Reshaping an antibody Fv against L-rhamnose mutarotase

The target is L-rhamnose mutarotase from Mannheimia succiniciproducens: MIRKGFVMQVNPDCHAEYKKRHDEIFPELVEELKSHGAHHYSIFLDKQRNLLFGYVEIENEQRWNDVAKTAACRKWWAFMRDVMPSNPDNSPVSQELEQVFYLD

The starting antibody Fv, and first lead, is: VH: QVQLVQSGAEVKKPGASVKVSCKASGYTFTDHIINWVRQAPRQGLEWMGMIGRFGSVTRYAQKFKDRVTMTRDTSTSTVYMELSSLRSEDTAVYYCARDDREKIPGNALAYWGQGTLVTVSS VL: DIVMTQTPLSLSVTPGQPASISCRSSESIEDIQGRSLLYWYLHKPGQPPQLLIYLASNRLSGVPDRFSGSGSGTDFTLKISRVEAEDVGVYYCMQSLQGRATFGGGTKVEIK

The predicted pose of the binder on its target:
């Protein structure tokens, strides 16, 4: 398992809508994430700073990167871009984080 | 070709409301947010707010948050901006504007309507 | 809301001479990738505003190369290397951090 940490942003007035959309996450996206080897995917909100901290465990880097090519992921990104800063391809503006500690 | 065609000029009395329309064509209406910007006579540009692609997300500038409502109607490809409790200083040209996010990163205002003059006078 | 302050309020420029417009934000307008969400517009009478520069320094296709943007964080500059008659109008900076836009007060550029 490879452990990934990353940070994204949410628009200040969109905290509740962000959560609501994830509570109603597209079933086809869940299928793509699981079939591409993603596990224990959590996103945490810092309300004061409008930051989203993601954590996911992945089986393989290439399969993880291939999620971005799926129709389900592209549809999800297009849906979410109203509530968060996004790139021209609708992917969230994000920054990968360096793991500095791990305890099994 | 992307076009934003706004409703015609309006004259209102103080205390009234105005609802300006912005009809979109030349693109898939639900693919883009719409912003509203105004310019009072001899004043600068002033962002009023935006409405998200599906209408469930709105964001208003602090100055207008208690008086502005933005809505959209997918069946007519039209966005509306309603400003209530009008004052003389609300006399301005009101613009709707759309991003060009496939080519320009961020929320740049790339396509603009022709503007709608709203005059508030007693 | 993030306040954008432009200076000067107006410029009178001899044709062919340079012009420089300053824009300062009340707080950093960088996203988490370090990009400054800063845009420059030209507003000519009788026309809607026209986008010139995106992300502080990127010239939009079709905008003459005499226009250049620079700066990061809170301090930004638009330069016109040789002002031409068609460049007359009011220039605005705009930030769009967190999906909330604010404009600077504008800088009127005239030919003398």
């Amino acid at each position: 398992m490879i452990r990934k940490g990353f940070v994204m942003q949410v628009n200040p007035d969109c905290h509740a809508e962000y959560k609501k959309r994830h509570d109603e996450i597209f079933p086809e996206l869940v299928e793509e994430l699981k079939s591409h080897g993603a596990h224990h995917y959590s996103i945490f909100l810092d309300k004061q700073r409008n930051l989203l901290f993601g954590y996911v465990e992945i089986e393989n880097e290439q399969r993880w990167n291939d999620v971005a090519k799926t129709a389900a992921c592209r549809k999800w990104w297009a849906f979410m871009r109203d509530v968060m800063p996004s790139n021209p391809d609708n992917s969230p503006v994000s920054q990968e984080l360096e793991q500095v500690f791990y305890l099994d | 070709q992307v076009q934003l065609v706004q409703s015609g000029a309006e004259v209102k009395k103080p205390g009234a409301s105005v609802k300006v329309s912005c009809k979109a064509s030349g693109y898939t209406f639900t693919d883009h947010i719409i912003n509203w910007v105004r310019q009072a006579p001899r004043q600068g540009l002033e962002w009023m707010g935006m409405i998200g692609r599906f209408g469930s997300v709105t964001r208003y500038a602090q100055k207008f948050k208690d008086r502005v409502t933005m809505t959209r109607d997918t069946s007519t490809s039209t966005v509306y901006m309603e400003l209530s409790s009008l004052r003389s200083e609300d006399t301005a040209v009101y613009y709707c504007a759309r991003d060009d996010r496939e080519k320009i990163p961020g929320n740049a205002l790339a396509y603009w309507g022709q503007g709608t003059l709203v005059t508030v006078s007693s | 809301d993030i306040v954008m302050t432009q200076t000067p309020l107006s410029l009178s420029v001899t044709p062919g001479q340079p012009a420089s417009i300053s824009c300062r934000s009340s707080e950093s307008i960088e996203d988490i990738q370090g990009r400054s969400l800063l845009y420059w517009y030209l507003h000519k009478p009788g026309q809607p505003p026209q986008l010139l520069i995106y992300l502080a320094s990127n010239r939009l296709s079709g905008v003459p190369d005499r226009f250049s943007g620079s700066g990061s964080g809170t301090d930004f500059t638009l330069k016109i290397s040789r002002v031409e008659a068609e460049d007359v109008g009011v220039y605005y900076c705009m930030q769009s951090l967190q999906g909330r836009a604010t404009f600077g007060g504008g800088t009127k550029v005239e030919i003398k």

Numbering runs sequentially along each chain. Antibody residues are marked VH or VL, and unmarked residues belong to the target. All structures and changes in binding described here are predictions, not measurements.

The site spans helices, strands and loops. On the helical side, VH Arg53 lies against Ala78, Arg81 and Asp82, and the backbone of VH Asp31 hydrogen-bonds to Arg81. VH Arg101 also lies against Arg81 and bonds to loop residues Asn87 and Asn90. VL Ile32 covers the strand from Val7 to Gln9, VL Gln33 meets Val93 and Ser94, and VL Gln98 rests on Pro12.

The first variant combines VH Gly52 to Tyr, VL Ile32 to His and VL Gln98 to Trp. Predicted affinity decreases sharply. The complex cannot be modelled reliably, so the cause is uncertain. Two large rings may crowd the interface, and histidine may be a poor substitute for isoleucine's nonpolar cover over the strand.

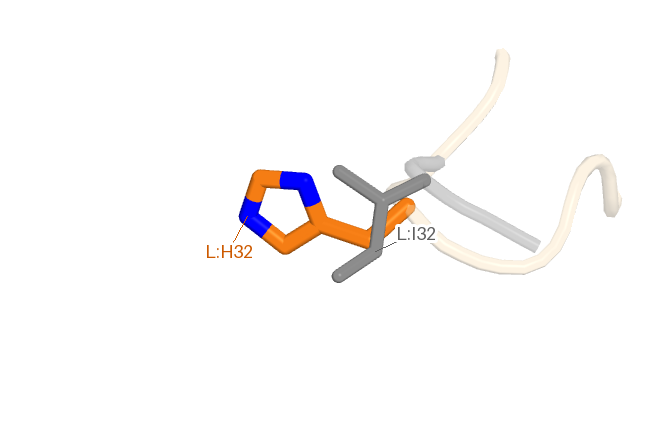
VL Ile32 to His, with the old binder laid onto the new pose; close-ups show the old side chain in gray, the new in orange and any target residues in blue. Each close-up shows one of several predicted models, with close polar atoms joined by dashes; a bond that most other predictions lack is treated as absent in the text.

With VH Arg59 to Asn and VH Arg101 to Asp, predicted affinity decreases. Aspartate might seem a natural neighbour for Arg81, but no dependable pose emerges. The shorter side chains may fail to reach the arginines' former partners, including Asn11, Asn87 and Asn90.

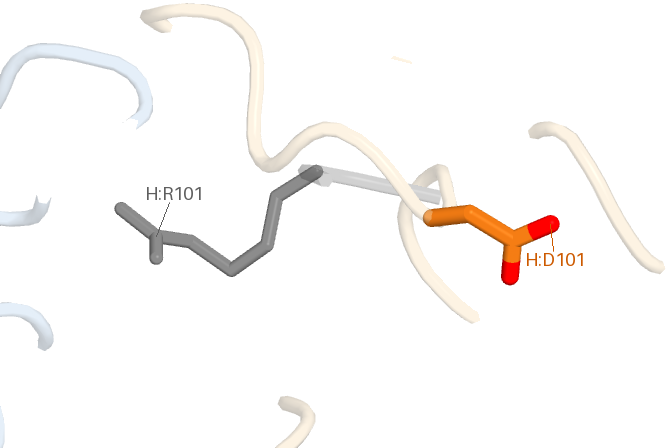
VH Arg101 to Asp, with the old binder laid onto the new pose.

VH Ile33 to Arg, in CDR-H1, leaves predicted affinity about the same. Isoleucine only grazes Asp82, whereas arginine hydrogen-bonds to the Arg81 backbone. The cost of taking a charged group out of water may cancel that gain.

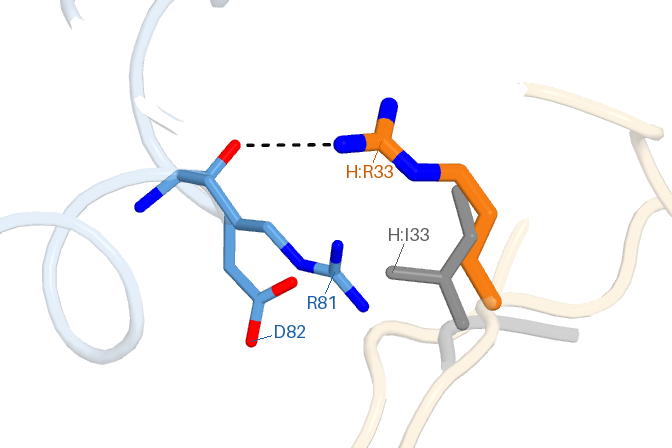
VH Ile33 to Arg, with target Arg81 and Asp82.

Next comes VH Arg53 to Met, in CDR-H2, and predicted affinity increases. Methionine gives up the hydrogen bond to Ala78 but still lies against Arg81 and Asp82, keeping its backbone bond to the latter. Removing a positive charge beside Arg81 probably helps. This variant becomes the current lead.

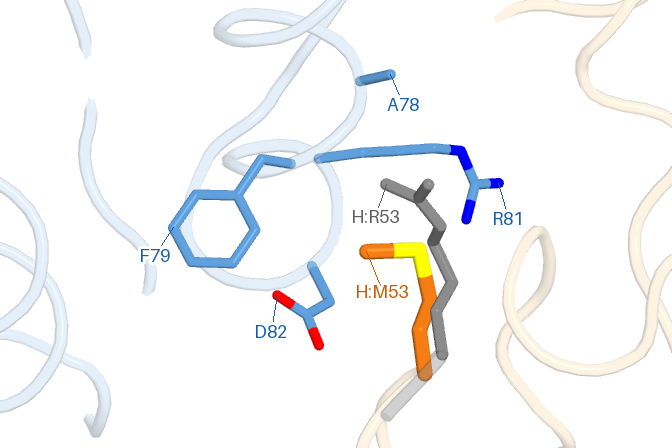
VH Arg53 to Met, with target Ala78, Phe79, Arg81 and Asp82.

Combining VH Ile33 to Gln, VH Ser56 to Lys and VH Arg101 to Leu decreases predicted affinity. Glutamine finds no stable partner, lysine brings a like charge near Lys20, and leucine touches Arg81 but cannot hydrogen-bond to Asn90. Any of these could contribute.

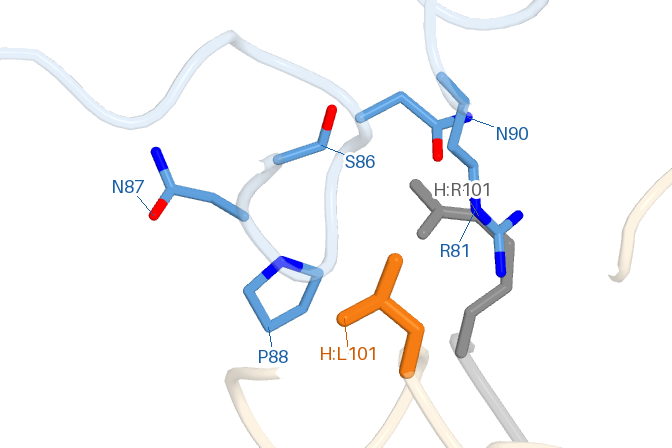
VH Arg101 to Leu, with target Arg81, Asn87 and Asn90.

VL Leu97 to Phe, in CDR-L3, increases predicted affinity and is carried forward. Leucine has no lasting target contact and phenylalanine only brushes Gln9, so the contacts do not explain the gain.

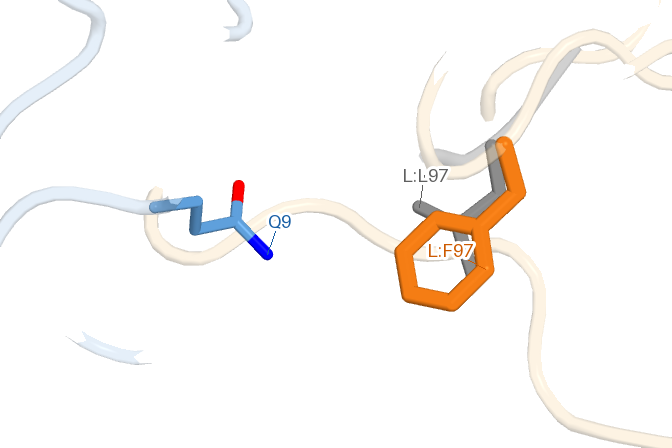
VL Leu97 to Phe, with target Gln9.

After VH Met53 to Asn, predicted affinity decreases slightly. The shorter, polar residue loses close contact with Arg81 and Asp82, along with the backbone bond to Asp82. Being uncharged is apparently not enough at this position.

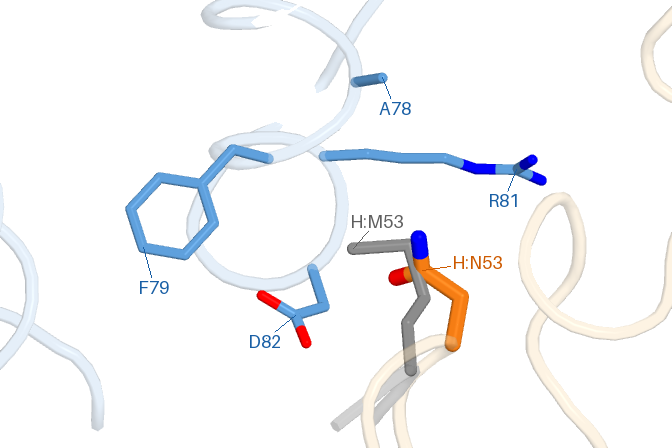
VH Met53 to Asn, with target Ala78, Phe79, Arg81 and Asp82.

The next variant joins VH Met53 to Arg, VH Arg101 to His and VL Gln98 to Leu. Predicted affinity increases, and all three enter the current lead. In CDR-H3, histidine keeps the bonds to Asn87 and Asn90 and fits against Arg81 and Ser86 through Pro88, probably without arginine's charge repulsion. Leucine extends the contact at Pro12 to Gln9 and Pro85, and proline rings suit a nonpolar partner. VH Arg53 regains its bond to Ala78, but since methionine was favored in isolation, the other replacements may be carrying it.

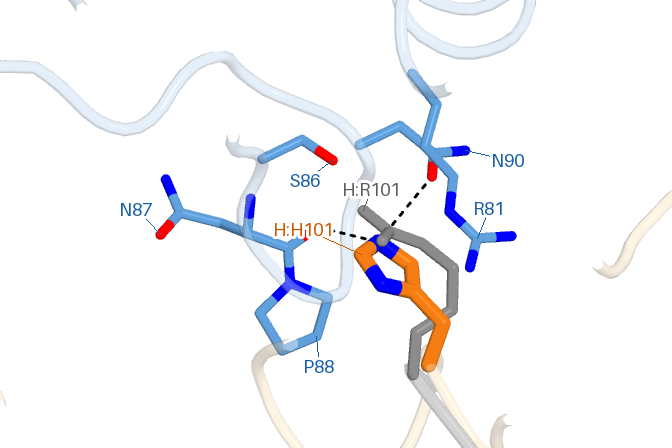
VH Arg101 to His, with target Arg81, Ser86, Asn87, Pro88 and Asn90.

Together, VH His101 to Asn, VL Asp31 to Asn and VL Leu98 to Gly bring a large decrease in predicted affinity. The pose is too uncertain to read. Losing both the histidine ring and leucine's nonpolar surface is a plausible cause, though the replacement of VL Asp31, which only skims the target, may also matter.

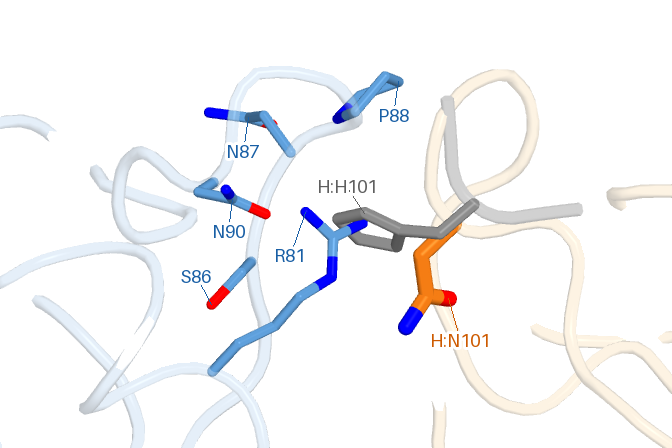
VH His101 to Asn, with target Arg81, Asn87, Pro88 and Asn90.

With VH Ile33 to Gln, VH His101 to Asn and VH Glu102 to Lys, predicted affinity is essentially unchanged. Asparagine holds Arg81 but loses histidine's loop contacts, while glutamine gains a hydrogen bond to Asp82. Lysine, like glutamate, hardly reaches Pro88. Gains and losses may balance, and the current lead stands.

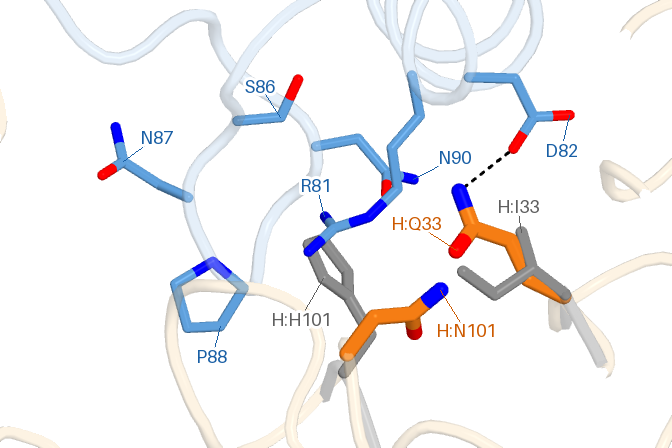
VH His101 to Asn and VH Ile33 to Gln, with target Arg81, Asp82, Asn87 and Asn90.

Pairing VH Ser56 to Asp with VH Glu102 to Lys increases predicted affinity, and both are kept. Where serine scarcely reaches Arg21, aspartate forms a salt bridge, despite the like charge of nearby Asp82. VH Arg53 also gains a bridge to Asp82. The lysine stays peripheral, making aspartate the likelier contributor, although neither is tested alone.

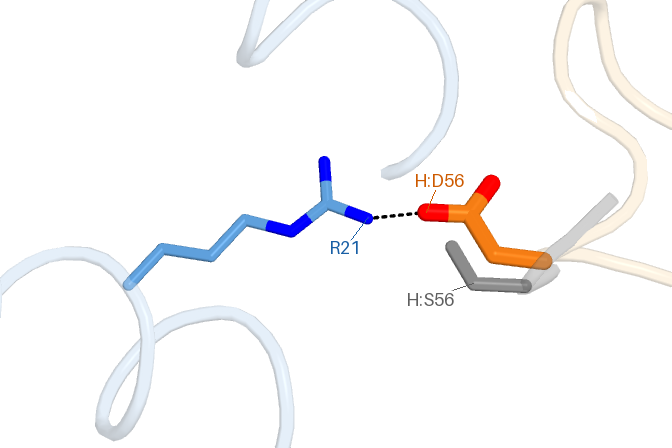
VH Ser56 to Asp, with target Arg21.

Another variant carries VH Val57 to His, VL Gln33 to Val and VL Leu98 to Ile. Predicted affinity decreases steeply. Histidine adds a bond to the Asp82 backbone, but valine cannot reproduce glutamine's bond to the Ser94 backbone. Isoleucine, branched closer to the main chain than leucine, keeps Pro12 and gains Asn11 but loses Gln9, Asn50 and Pro85. The salt bridge from VH Asp99 to Arg81 also disappears, leaving several possible causes.

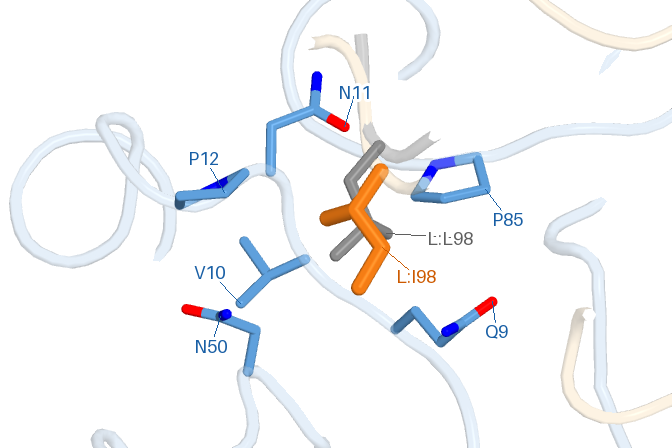
VL Leu98 to Ile, with target Gln9, Asn11, Pro12, Asn50 and Pro85.

VH Asp31 to Ile makes little difference to predicted affinity. Both residues bond to Arg81 through their backbone, which probably explains why such different side chains are tolerated. The current lead keeps aspartate.

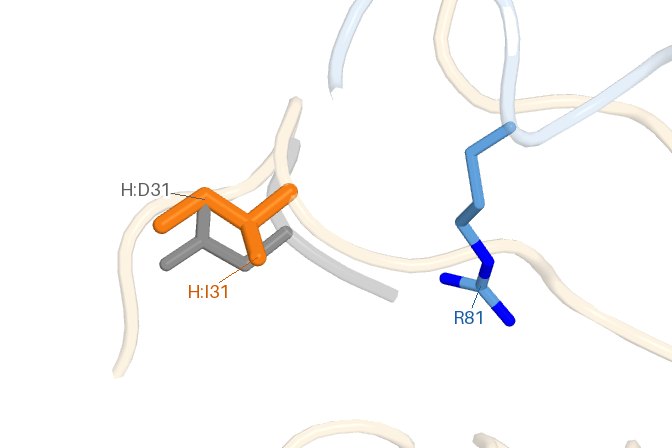
VH Asp31 to Ile, with target Arg81.

With VH Ile33 to Arg, VH Asn107 to Asp and VH Ala110 to Gly, predicted affinity increases slightly, giving a new current lead. Arginine turns a glancing contact into a salt bridge with Asp82, though it sits near Arg81. The two CDR-H3 positions have no persistent target contact before or after. This arginine was neutral alone in an earlier background, so it cannot be given sole credit.

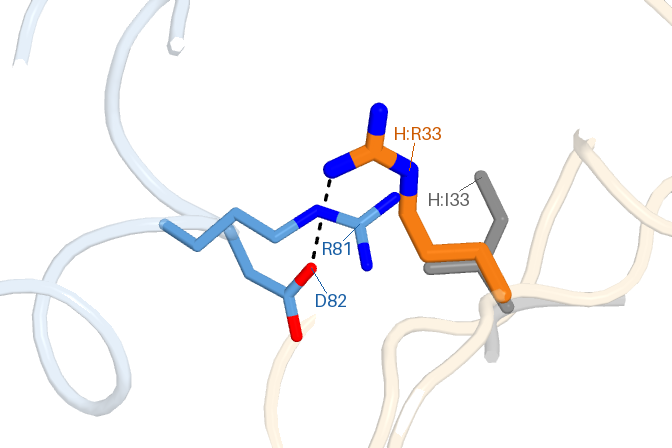
VH Ile33 to Arg, with target Arg81 and Asp82.

VH Arg33 to Phe and VH Arg53 to Tyr together leave predicted affinity roughly level, and are not kept. Phenylalanine lies against Arg81 and Asp82 without a salt bridge, while tyrosine retains only the bond to Ala78. Removing two positive charges near Arg81 may offset the lost contacts.

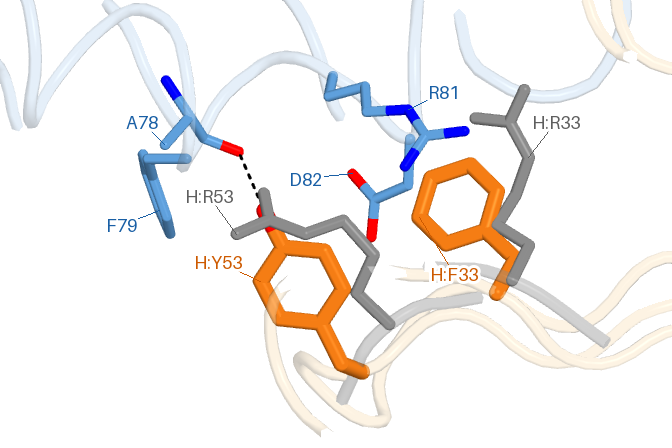
VH Arg53 to Tyr and VH Arg33 to Phe, with target Ala78, Phe79, Arg81 and Asp82.

The single replacement VL Gln33 to Phe, in CDR-L1, greatly decreases predicted affinity. The ring touches Val93, Ser94 and Gln95 but cannot hydrogen-bond to the Ser94 backbone. Neighbouring VL Ile32 loses Met8 and Val93 while gaining Leu51. The earlier valine variant lacks the same bond, suggesting that nonpolar contact is a poor trade for it.

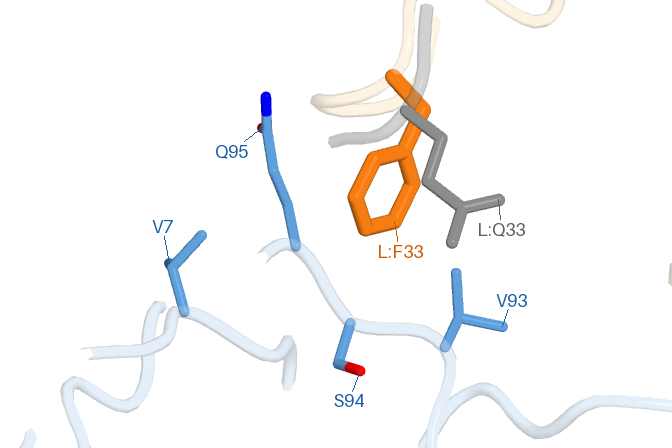
VL Gln33 to Phe, with target Val7, Val93, Ser94 and Gln95.

For VH Arg33 to Ile, VH His101 to Asn and VL Gly99 to Thr, predicted affinity decreases. Isoleucine gives up its position's salt bridge to Asp82, although VH Arg53 forms one instead. Asparagine again loses the loop contacts, now without VH Gln33 as possible compensation. Threonine, like glycine, only grazes Asn11.

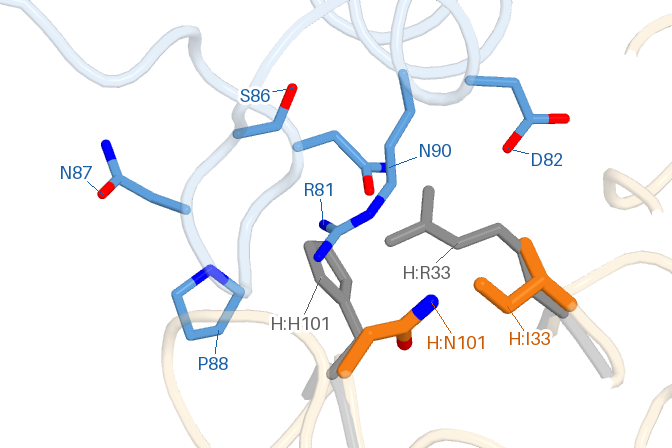
VH His101 to Asn and VH Arg33 to Ile, with target Arg81, Asp82, Asn87 and Asn90.

The best design overall differs from the start by VH Arg33, VH Asp56, VH His101, VH Lys102, VH Asp107, VH Gly110, VL Phe97 and VL Leu98. Its predicted affinity is far higher, and its interface is modelled with confidence.

Its sequence is: VH: QVQLVQSGAEVKKPGASVKVSCKASGYTFTDHRINWVRQAPRQGLEWMGMIGRFGDVTRYAQKFKDRVTMTRDTSTSTVYMELSSLRSEDTAVYYCARDDHKKIPGDALGYWGQGTLVTVSS VL: DIVMTQTPLSLSVTPGQPASISCRSSESIEDIQGRSLLYWYLHKPGQPPQLLIYLASNRLSGVPDRFSGSGSGTDFTLKISRVEAEDVGVYYCMQSFLGRATFGGGTKVEIK

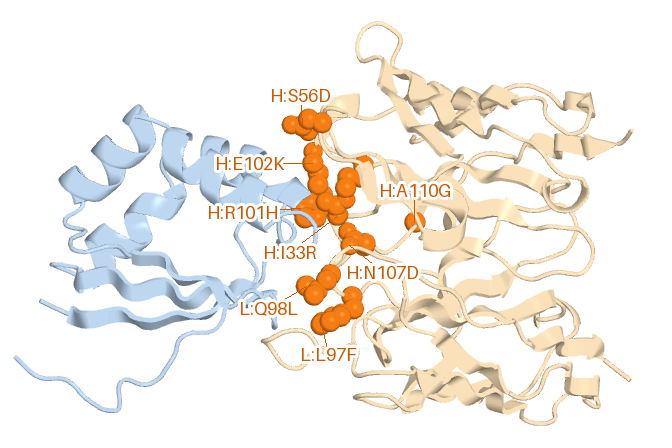
The final complex, with the target pale blue, the binder pale orange and side chains that differ from the start as orange spheres.

Against this target, the predictions favor matched polar contacts from VH. VH Asp99 pairs with Arg81, VH Asp56 with Arg21, and VH Arg59 with Asp13, while VH His101 supplies a ring that both fits against and hydrogen-bonds to the loop from Ser86 to Asn90. Near Arg81 and Asp82, VH positions 33 and 53 accept several side chains. Arginine there meets both attraction and repulsion, and methionine is favored at VH position 53 when tested alone.

From VL, the predictions favor nonpolar cover by VL Ile32 and VL Leu98, with VL Gln33 bonding to the Ser94 backbone. The clearest thing to avoid is trading that glutamine for a hydrophobic ring. Combined replacements also argue, less directly, against lysine at VH position 56, reshaping VL Leu98, and giving up the loop contacts of VH His101 without compensation.